Mutational analysis of a nanobody designed against a PemK/MazF family toxin

The target is a bacterial toxin of the PemK/MazF family, part of a type II toxin-antitoxin system. The site addressed by the nanobody combines several strands with neighboring loops, one of which mixes prolines, hydrophobic side chains and basic residues. All structures and outcomes described here come from computational prediction, and none has been measured in an experiment.

Target sequence: MPARGEVWLIDFGLAGKTRPALVVSVAFGEQDRSLITVVPHTTSLRGSPFEITVRAPFLKPGAFLVQGVTTFPTARALHRLGALHPEAFTKVFAGLLRWLGHFHEE

Starting nanobody: EVQLVESGGGLVQPGRSLTLSCAASGFISSDDSMGWYRQAPGKQRELVAAIGNGLIDYADSVKGRFTISRDNAKNSIYLQMNSLRPEDTALYYCAAYPFDDERLYWGQGTQVTVSS

The two are predicted to dock like this:
Amino acid sequence: MPARGEVWLIDFGLAGKTRPALVVSVAFGEQDRSLITVVPHTTSLRGSPFEITVRAPFLKPGAFLVQGVTTFPTARALHRLGALHPEAFTKVFAGLLRWLGHFHEE
Amino acid sequence: EVQLVESGGGLVQPGRSLTLSCAASGFISSDDSMGWYRQAPGKQRELVAAIGNGLIDYADSVKGRFTISRDNAKNSIYLQMNSLRPEDTALYYCAAYPFDDERLYWGQGTQVTVSS
Repeated sequence: MPARGEVWLIDFGLAGKTRPALVVSVAFGEQDRSLITVVPHTTSLRGSPFEITVRAPFLKPGAFLVQGVTTFPTARALHRLGALHPEAFTKVFAGLLRWLGHFHEE
Repeated sequence: EVQLVESGGGLVQPGRSLTLSCAASGFISSDDSMGWYRQAPGKQRELVAAIGNGLIDYADSVKGRFTISRDNAKNSIYLQMNSLRPEDTALYYCAAYPFDDERLYWGQGTQVTVSS
């Protein structure tokens, strides 16, 4: 079961390729839908502040594109590549919050 | 194309050590992602250790006990497994995720059984 903070190889469907993506959603219970929300990893960098650079042994050089946040059925998650360290997850998630307009001063 | 061949599995007693080897053929660079995954009966395949992009990472359950290494001259990776426990019993797969290729390549696996 894909869990928050894990990077999975995701089937993005006919229009998209299979690519790594970070699970950012929380665990669901019995009354919930079997969905995950993910942020895709990209190697096609433009220099956008919404491209969050993270390094890991299971990722190509690139960034998590938080503008690409998407929700999929869990069946789209093909293989677990690994998990981000907490610091890296926090960096990507902070970028996602900025994209979504959540501006906290903490 | 990339082909991966694992070896070194076997039956061992708890507390003992094993070394797994994975020889790669085909076009793999020294920076490409390679790793070890394992699948126990009734469980999903999980990452054990990965090496690539100048980095190494381990699953929490094996930190301090397992060590991944890479020999670029032999185009091989290794997994040194120390202080083996029954819960380490699994089919261990070598995997490669070359940066020039969008495919994840798998070996056929080598069985590790930790039992008295």

Residues are numbered sequentially along each chain, not by an antibody scheme, and those of the toxin are always marked as target residues. In the starting design, the first two complementarity-determining regions (CDR1 and CDR2) meet the target loop running from Arg55 to Pro61. CDR3 reaches both this loop and the strand surface around target Leu9, Pro20 and His79, while framework residues contact target Met1, His79, Leu81 and Gly82. Each mutant is made from, and compared with, the working design, meaning the best sequence so far.

1. Tyr97 in CDR3, which rests against target Pro20, is mutated to Leu. Predicted affinity decreases, and Tyr97 stays. The mutant has no reliable modelled pose, so its contacts cannot be described. One possibility is that CDR3, in this sequence, depends on the bulk of the aromatic ring to sit against the target.

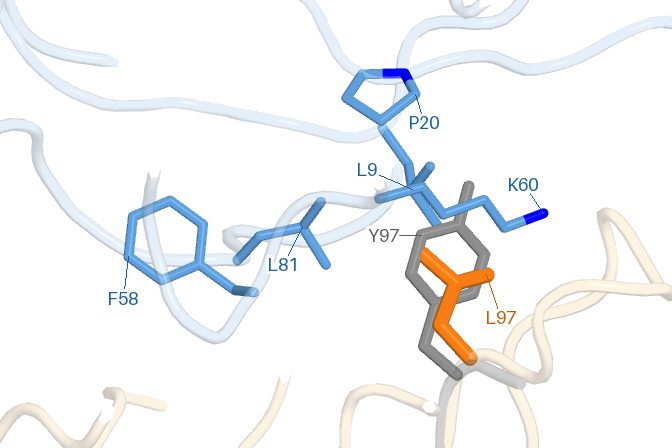
Tyr97 to Leu near target Leu9, Pro20, Phe58 and Leu81, with the old side chain in gray, the new one in orange and target residues in blue. In every panel, a dashed line is a polar contact in that particular model; the description keeps to bonds found in a majority of the models.

2. Ser33 to Leu in CDR1 is combined with Ile51 to Leu in CDR2. Ser33 hydrogen bonds to the backbone of target Pro57, a residue that Ile51 only grazes. Predicted affinity is essentially unchanged, and neither mutation is kept. Leu33 lies against target Phe58, Leu59 and Lys60, while Leu51 remains marginal. Asn53 gains a hydrogen bond to the backbone of target Ala56, and the backbone of Phe99 loses its bond to target Lys60. The gains and losses may roughly cancel.

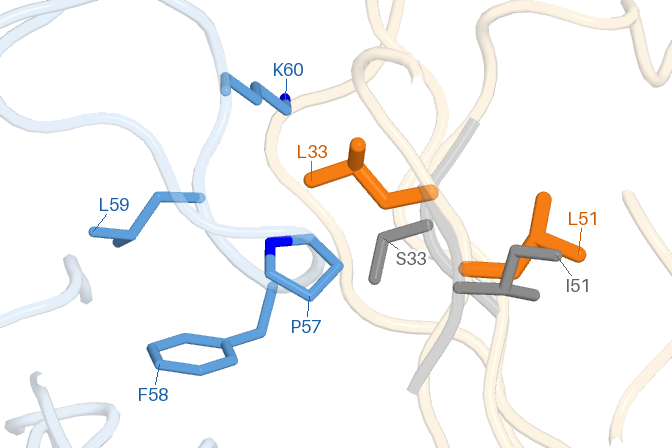
Ser33 to Leu and Ile51 to Leu, beside target Pro57, Phe58, Leu59 and Lys60.

3. Asn53 to Asp in CDR2 is paired with Leu104 to Gln in CDR3. The backbone of Asn53 hydrogen bonds to target Arg55, and Leu104 sits on target Leu9 and His79. The calculation strongly disfavors the pair, which is dropped. No dependable pose emerges. Either the added charge or the loss of a hydrophobic side chain could be responsible, and this mutant cannot separate them.

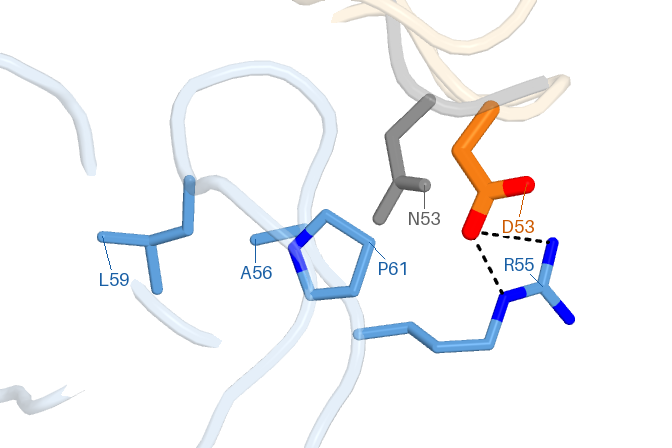
Asn53 to Asp, with target Arg55, Ala56, Leu59 and Pro61.

4. Glu102 in CDR3, which forms a salt bridge with target Lys17, is mutated to Asn. The calculation shows no clear preference, so the working design keeps Glu102. Asn102 makes only glancing contact with target Lys17, Thr18 and Lys60. The salt bridge apparently contributes little, as is common when water competes for both charges.

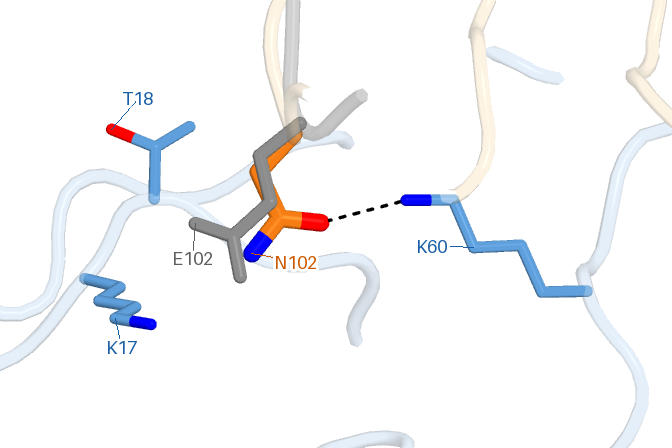
Glu102 to Asn, near target Lys17, Thr18 and Lys60.

5. Asn53, whose backbone bonds to target Arg55, is mutated to Thr. This mutant is disfavored by the calculation and set aside. It cannot be placed on the target with confidence. Although Thr has the same backbone groups, its branching at the beta carbon may suit the local conformation of CDR2 less well.

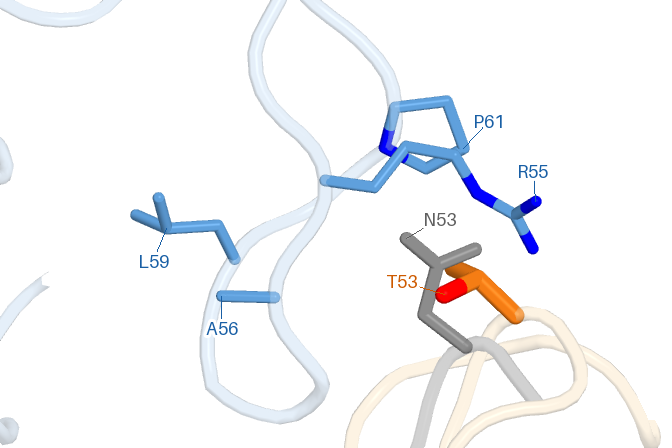
Asn53 to Thr, with target Arg55, Ala56, Leu59 and Pro61.

6. Leu55 in CDR2, which lies along target Arg55, Ala56 and Pro57, is mutated to Tyr. Predicted affinity decreases sharply, and Leu55 is retained. The modelled complex is too uncertain to interpret, but a large, rigid ring plausibly fits this stretch of loop less well than an aliphatic chain.

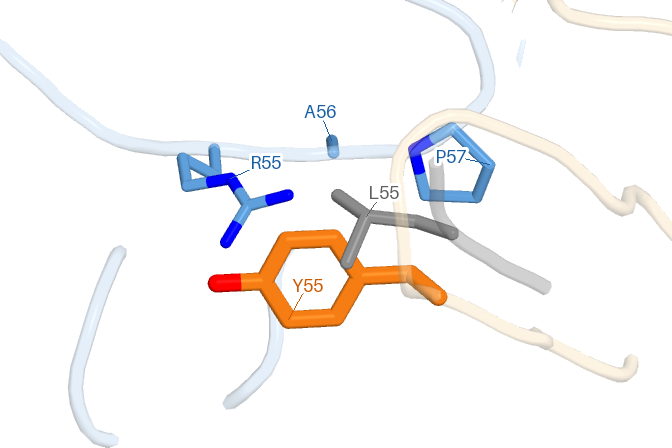
Leu55 to Tyr, beside target Arg55, Ala56 and Pro57.

7. Gly52 to Gln and Asp57 to Leu are made together in CDR2. Gly52 brushes target Pro57, and Asp57 leans on the same proline. The mutant is strongly disfavored and is not carried forward. It yields no trustworthy contacts. A side chain in place of glycine could crowd or strain CDR2, but removal of the aspartate could matter as much.

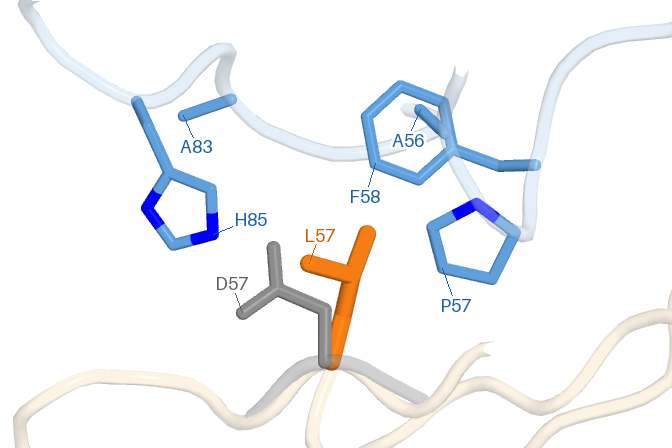
Asp57 to Leu, overlaid on the earlier design's pose, with target Ala56, Pro57, Phe58, Ala83 and His85.

8. Ser33 to Ile is combined with Gly52 to Met. Both original residues face target Pro57, the serine bonding to its backbone and the glycine just reaching it. There is a large decrease in predicted affinity, and both mutations are discarded. With the pose unresolved, crowding around the proline is only an inference, and neither mutation can be singled out.

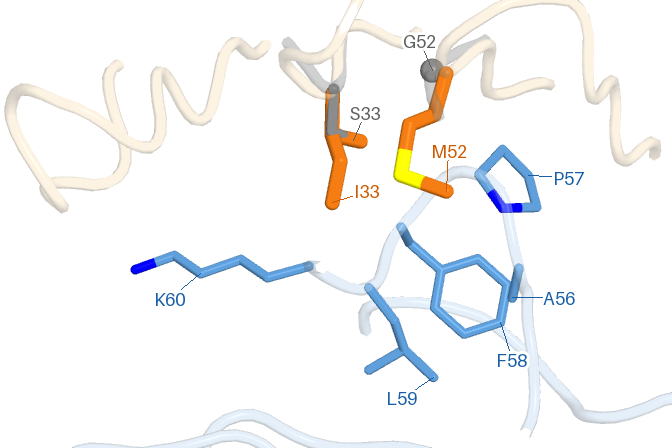
Ser33 to Ile and Gly52 to Met, overlaid on the earlier design's pose, with target residues Ala56 through Lys60.

9. Ala50 in CDR2, whose methyl group meets target Pro57, is mutated to Lys. The calculation strongly disfavors the change, leaving the working design as it was. No reliable pose is obtained. A long, charged side chain probably finds neither room nor adequate solvation where the methyl group sat.

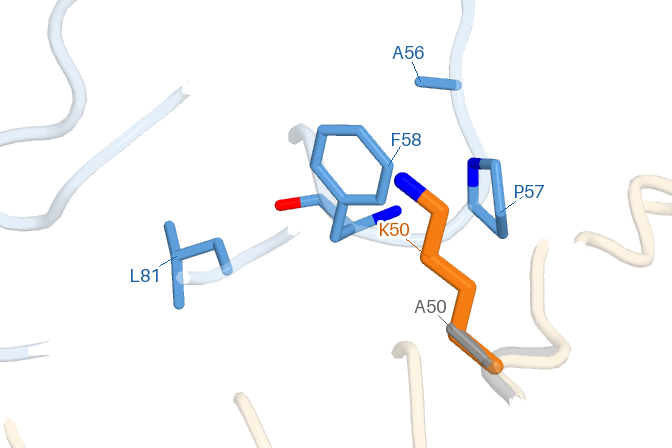
Ala50 to Lys, overlaid on the earlier design's pose, with target Ala56, Pro57, Phe58 and Leu81.

10. Pro98 in CDR3, in marginal contact with target Lys60, is mutated to Ile. Predicted affinity increases, and this mutant becomes the working design. Ile98 has no persistent contact with the target, but the contacts of its neighbors change. Tyr97 now reaches target Leu9, Phe99 meets target Phe58, and Asp100 forms a salt bridge with target Lys60, while the backbone bond from Phe99 to that lysine is lost. The benefit seems indirect, perhaps because removing the proline ring lets CDR3 settle differently.

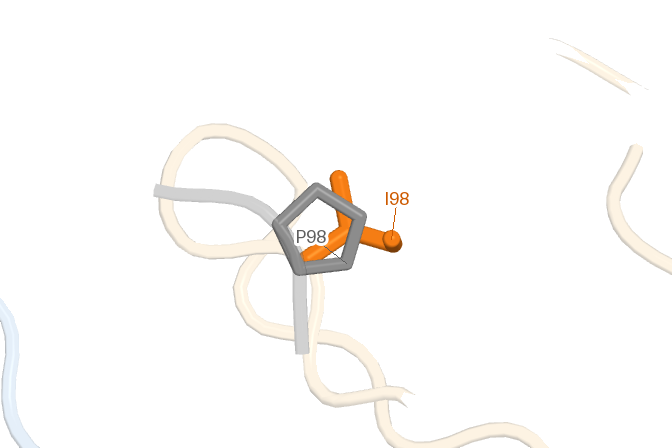
Pro98 to Ile, with no target residue near enough to be drawn.

11. Asn53 to Asp is made as a single mutation. In the working design, Asn53 bonds through its backbone to target Arg55, hydrogen bonds to the backbone of target Leu59 and rests on target Pro61. Predicted affinity decreases greatly, so Asn53 stays. The mutant lacks a credible pose. Asp is nearly the same shape as Asn, but its charged side chain cannot donate a hydrogen bond, which suggests that a neutral amide is needed beside the target backbone.

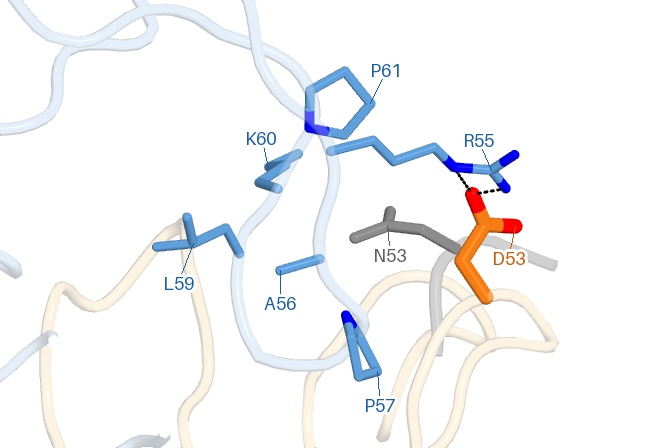
Asn53 to Asp, with target Arg55, Ala56, Pro57, Leu59, Lys60 and Pro61.

12. Asp101 to Thr and Glu102 to Asn are made together in CDR3. At this stage Asp101 has no stable target contact, and Glu102 only skims target Thr18. The pair is favored by the calculation, and both mutations enter the working design. Thr101 still has no steady partner, whereas Asn102 hydrogen bonds to the backbone of target Thr18. Asp57 gains contact with target His85, and Tyr97 exchanges target Pro20 for target Leu81. The new hydrogen bond may help, but Asn102 alone made little difference in the starting design, so the gain cannot be assigned to either mutation.

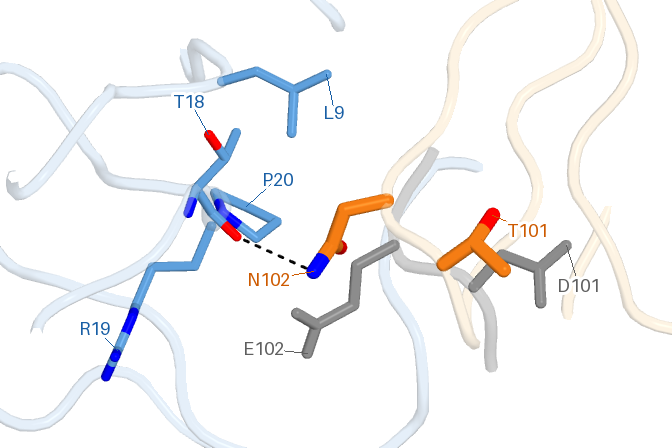
Asp101 to Thr and Glu102 to Asn, near target Leu9, Thr18, Arg19 and Pro20.

13. Ser33, still bonded to the backbone of target Pro57, is mutated to Leu on its own. The mutant is strongly disfavored, and Ser33 is kept. Its placement on the target is uncertain. Leu cannot make the serine's hydrogen bond, and the packing that seemed to compensate in mutant 2 may require Leu51 or the earlier CDR3.

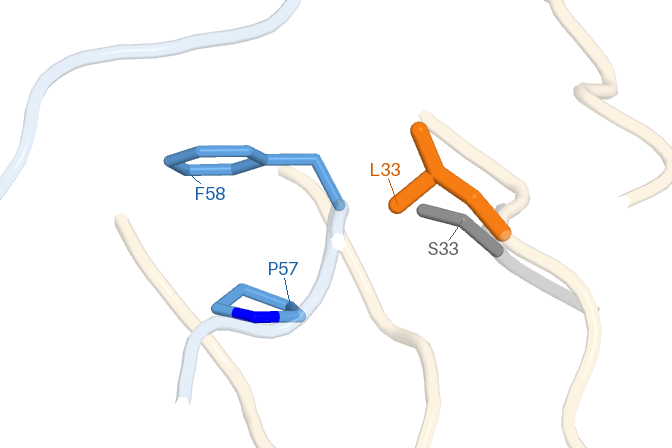
Ser33 to Leu, beside target Pro57 and Phe58.

14. Asn53, which contacts target Arg55, Leu59 and Pro61, is mutated to Val. Predicted affinity decreases, and the mutation is not adopted. Val53 preserves the backbone bond to target Arg55 and the packing against target Pro61, but lacks the hydrogen bond to the backbone of target Leu59. Together with the Asp and Thr mutants, this points to the amide as the likely advantage of Asn.

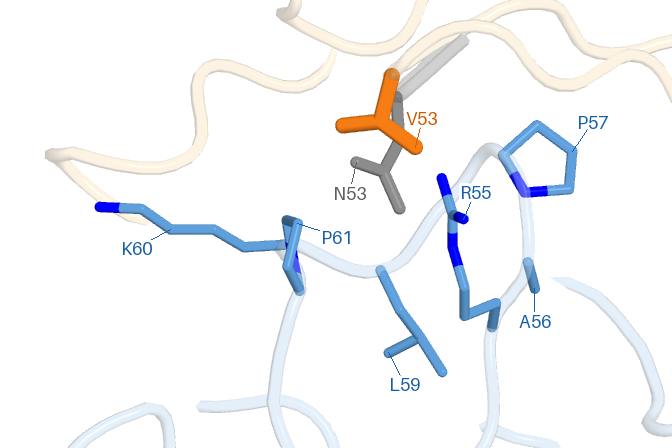
Asn53 to Val, with target Arg55, Ala56, Pro57, Leu59, Lys60 and Pro61.

15. Tyr97, now in contact with target Leu9, Phe58 and Leu81, is mutated to Leu. The calculation favors this mutant, which becomes the working design. Leu97 retains only the contact with target Leu81, while Asn102 gains packing against target Leu9. The same mutation was disfavored in mutant 1, and the two backgrounds differ only at positions 98, 101 and 102. The altered CDR3 may accommodate a smaller hydrophobic residue better, although the contacts alone do not explain the gain.

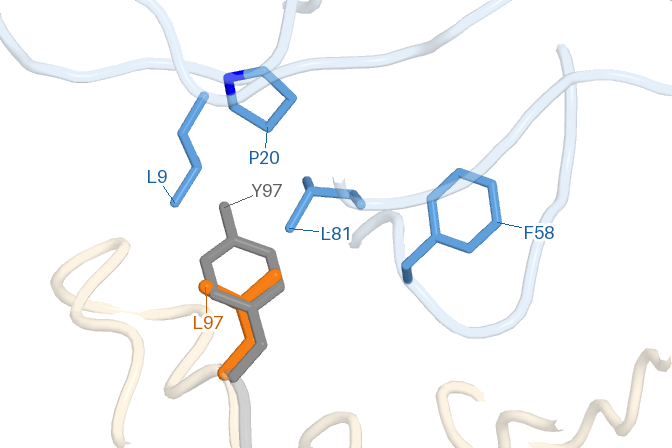
Tyr97 to Leu, near target Leu9, Pro20, Phe58 and Leu81.

16. Leu55, still lying along target Arg55, Ala56 and Pro57, is mutated to Tyr. Predicted affinity decreases, and Leu55 remains. Tyr55 hydrogen bonds to target Arg55 and packs against it and target Pro57, but no longer meets target Ala56. The backbone of Asn53 also loses its bond to target Arg55. The ring seems to disturb the fit of CDR2, consistent with mutant 6.

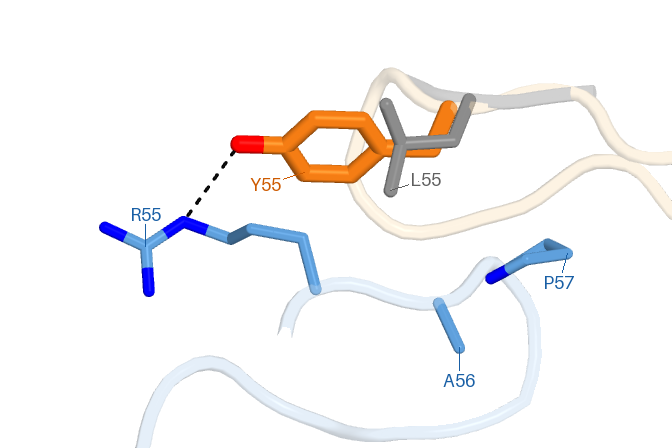
Leu55 to Tyr, with target Arg55, Ala56 and Pro57.

17. Leu55, with the same contacts, is mutated to Glu. Predicted affinity stays about level, and the working design is unchanged. Glu55 maintains the packing along target Arg55, Ala56 and Pro57 and adds a salt bridge to the arginine. Its flexible chain appears to follow the loop as Leu does, with the cost of desolvating the charge perhaps offsetting the ion pair.

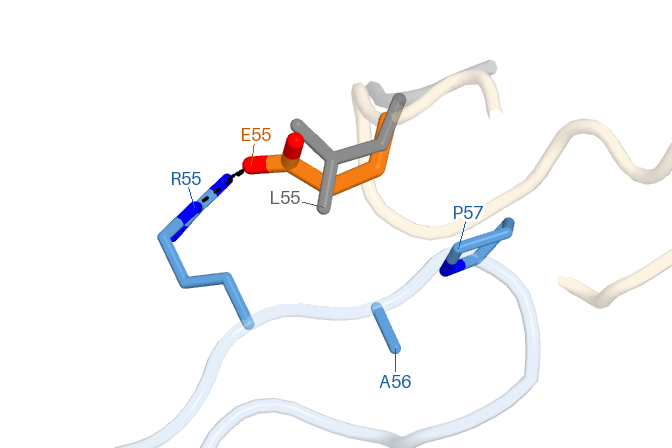
Leu55 to Glu, beside target Arg55, Ala56 and Pro57.

18. Ser33, the hydrogen-bonding partner of the target Pro57 backbone, is mutated to Asn. The calculation strongly disfavors the mutant, and it is rejected. Asn33 keeps that bond and adds contact with target Phe58. In the framework, however, Tyr37 loses its packing against target Leu81, and Leu47 parts from target Phe58 and Gly82. The larger side chain may shift the whole nanobody, which would make size matter here as well as hydrogen bonding.

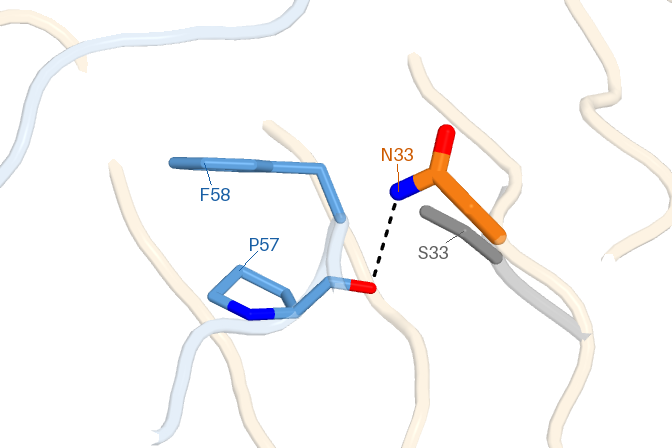
Ser33 to Asn, with target Pro57 and Phe58.

The best design overall is mutant 15, which carries Tyr97 to Leu, Pro98 to Ile, Asp101 to Thr and Glu102 to Asn, all in CDR3. Its predicted affinity is far higher than that of the starting design, and its interface is modelled with confidence.

Final nanobody: EVQLVESGGGLVQPGRSLTLSCAASGFISSDDSMGWYRQAPGKQRELVAAIGNGLIDYADSVKGRFTISRDNAKNSIYLQMNSLRPEDTALYYCAALIFDTNRLYWGQGTQVTVSS

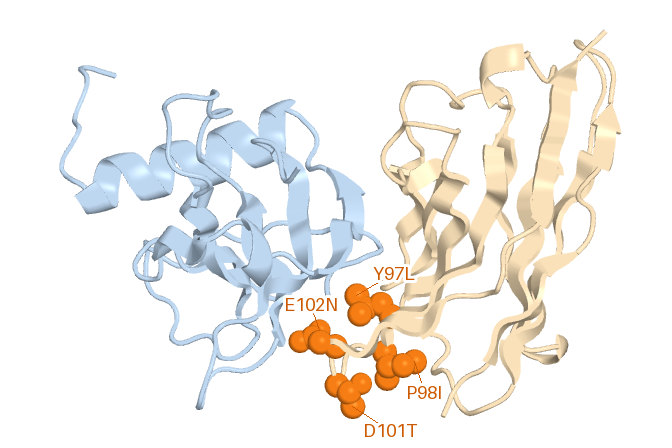
The whole final complex, with the target in pale blue, the nanobody in pale orange and the side chains that differ from the start as orange spheres.

The predictions favor a binder that fits closely around target Pro57 and hydrogen bonds to the backbone of its loop. This calls for small residues at Ser33 and Ala50, the neutral amide of Asn53 facing target Leu59, and a non-aromatic chain, Leu or Glu, at position 55. Gly52 and Asp57 are reasonably left alone, although each was changed only alongside another mutation. Framework Tyr37, Gln44 and Leu47 extend the modelled interface to target Leu81, Met1, Phe58 and Gly82, but alternatives to them are untested.

In CDR3, the favored arrangement places hydrophobic Leu97, Phe99 and Leu104 against target Leu81, Phe58 and Leu9 respectively, with Asp100 paired to target Lys60 and Asn102 bonded to the backbone of target Thr18. Ile is preferred to Pro at position 98, and Leu to Tyr at position 97 only in the CDR3 that carries Ile98, Thr101 and Asn102. The predictions argue against enlarging position 33, placing Lys at 50 or Tyr at 55, and replacing Asn53 with an acidic or beta-branched residue. An added hydrogen bond or salt bridge does not by itself raise predicted affinity, and is best judged together with the contacts that change around it.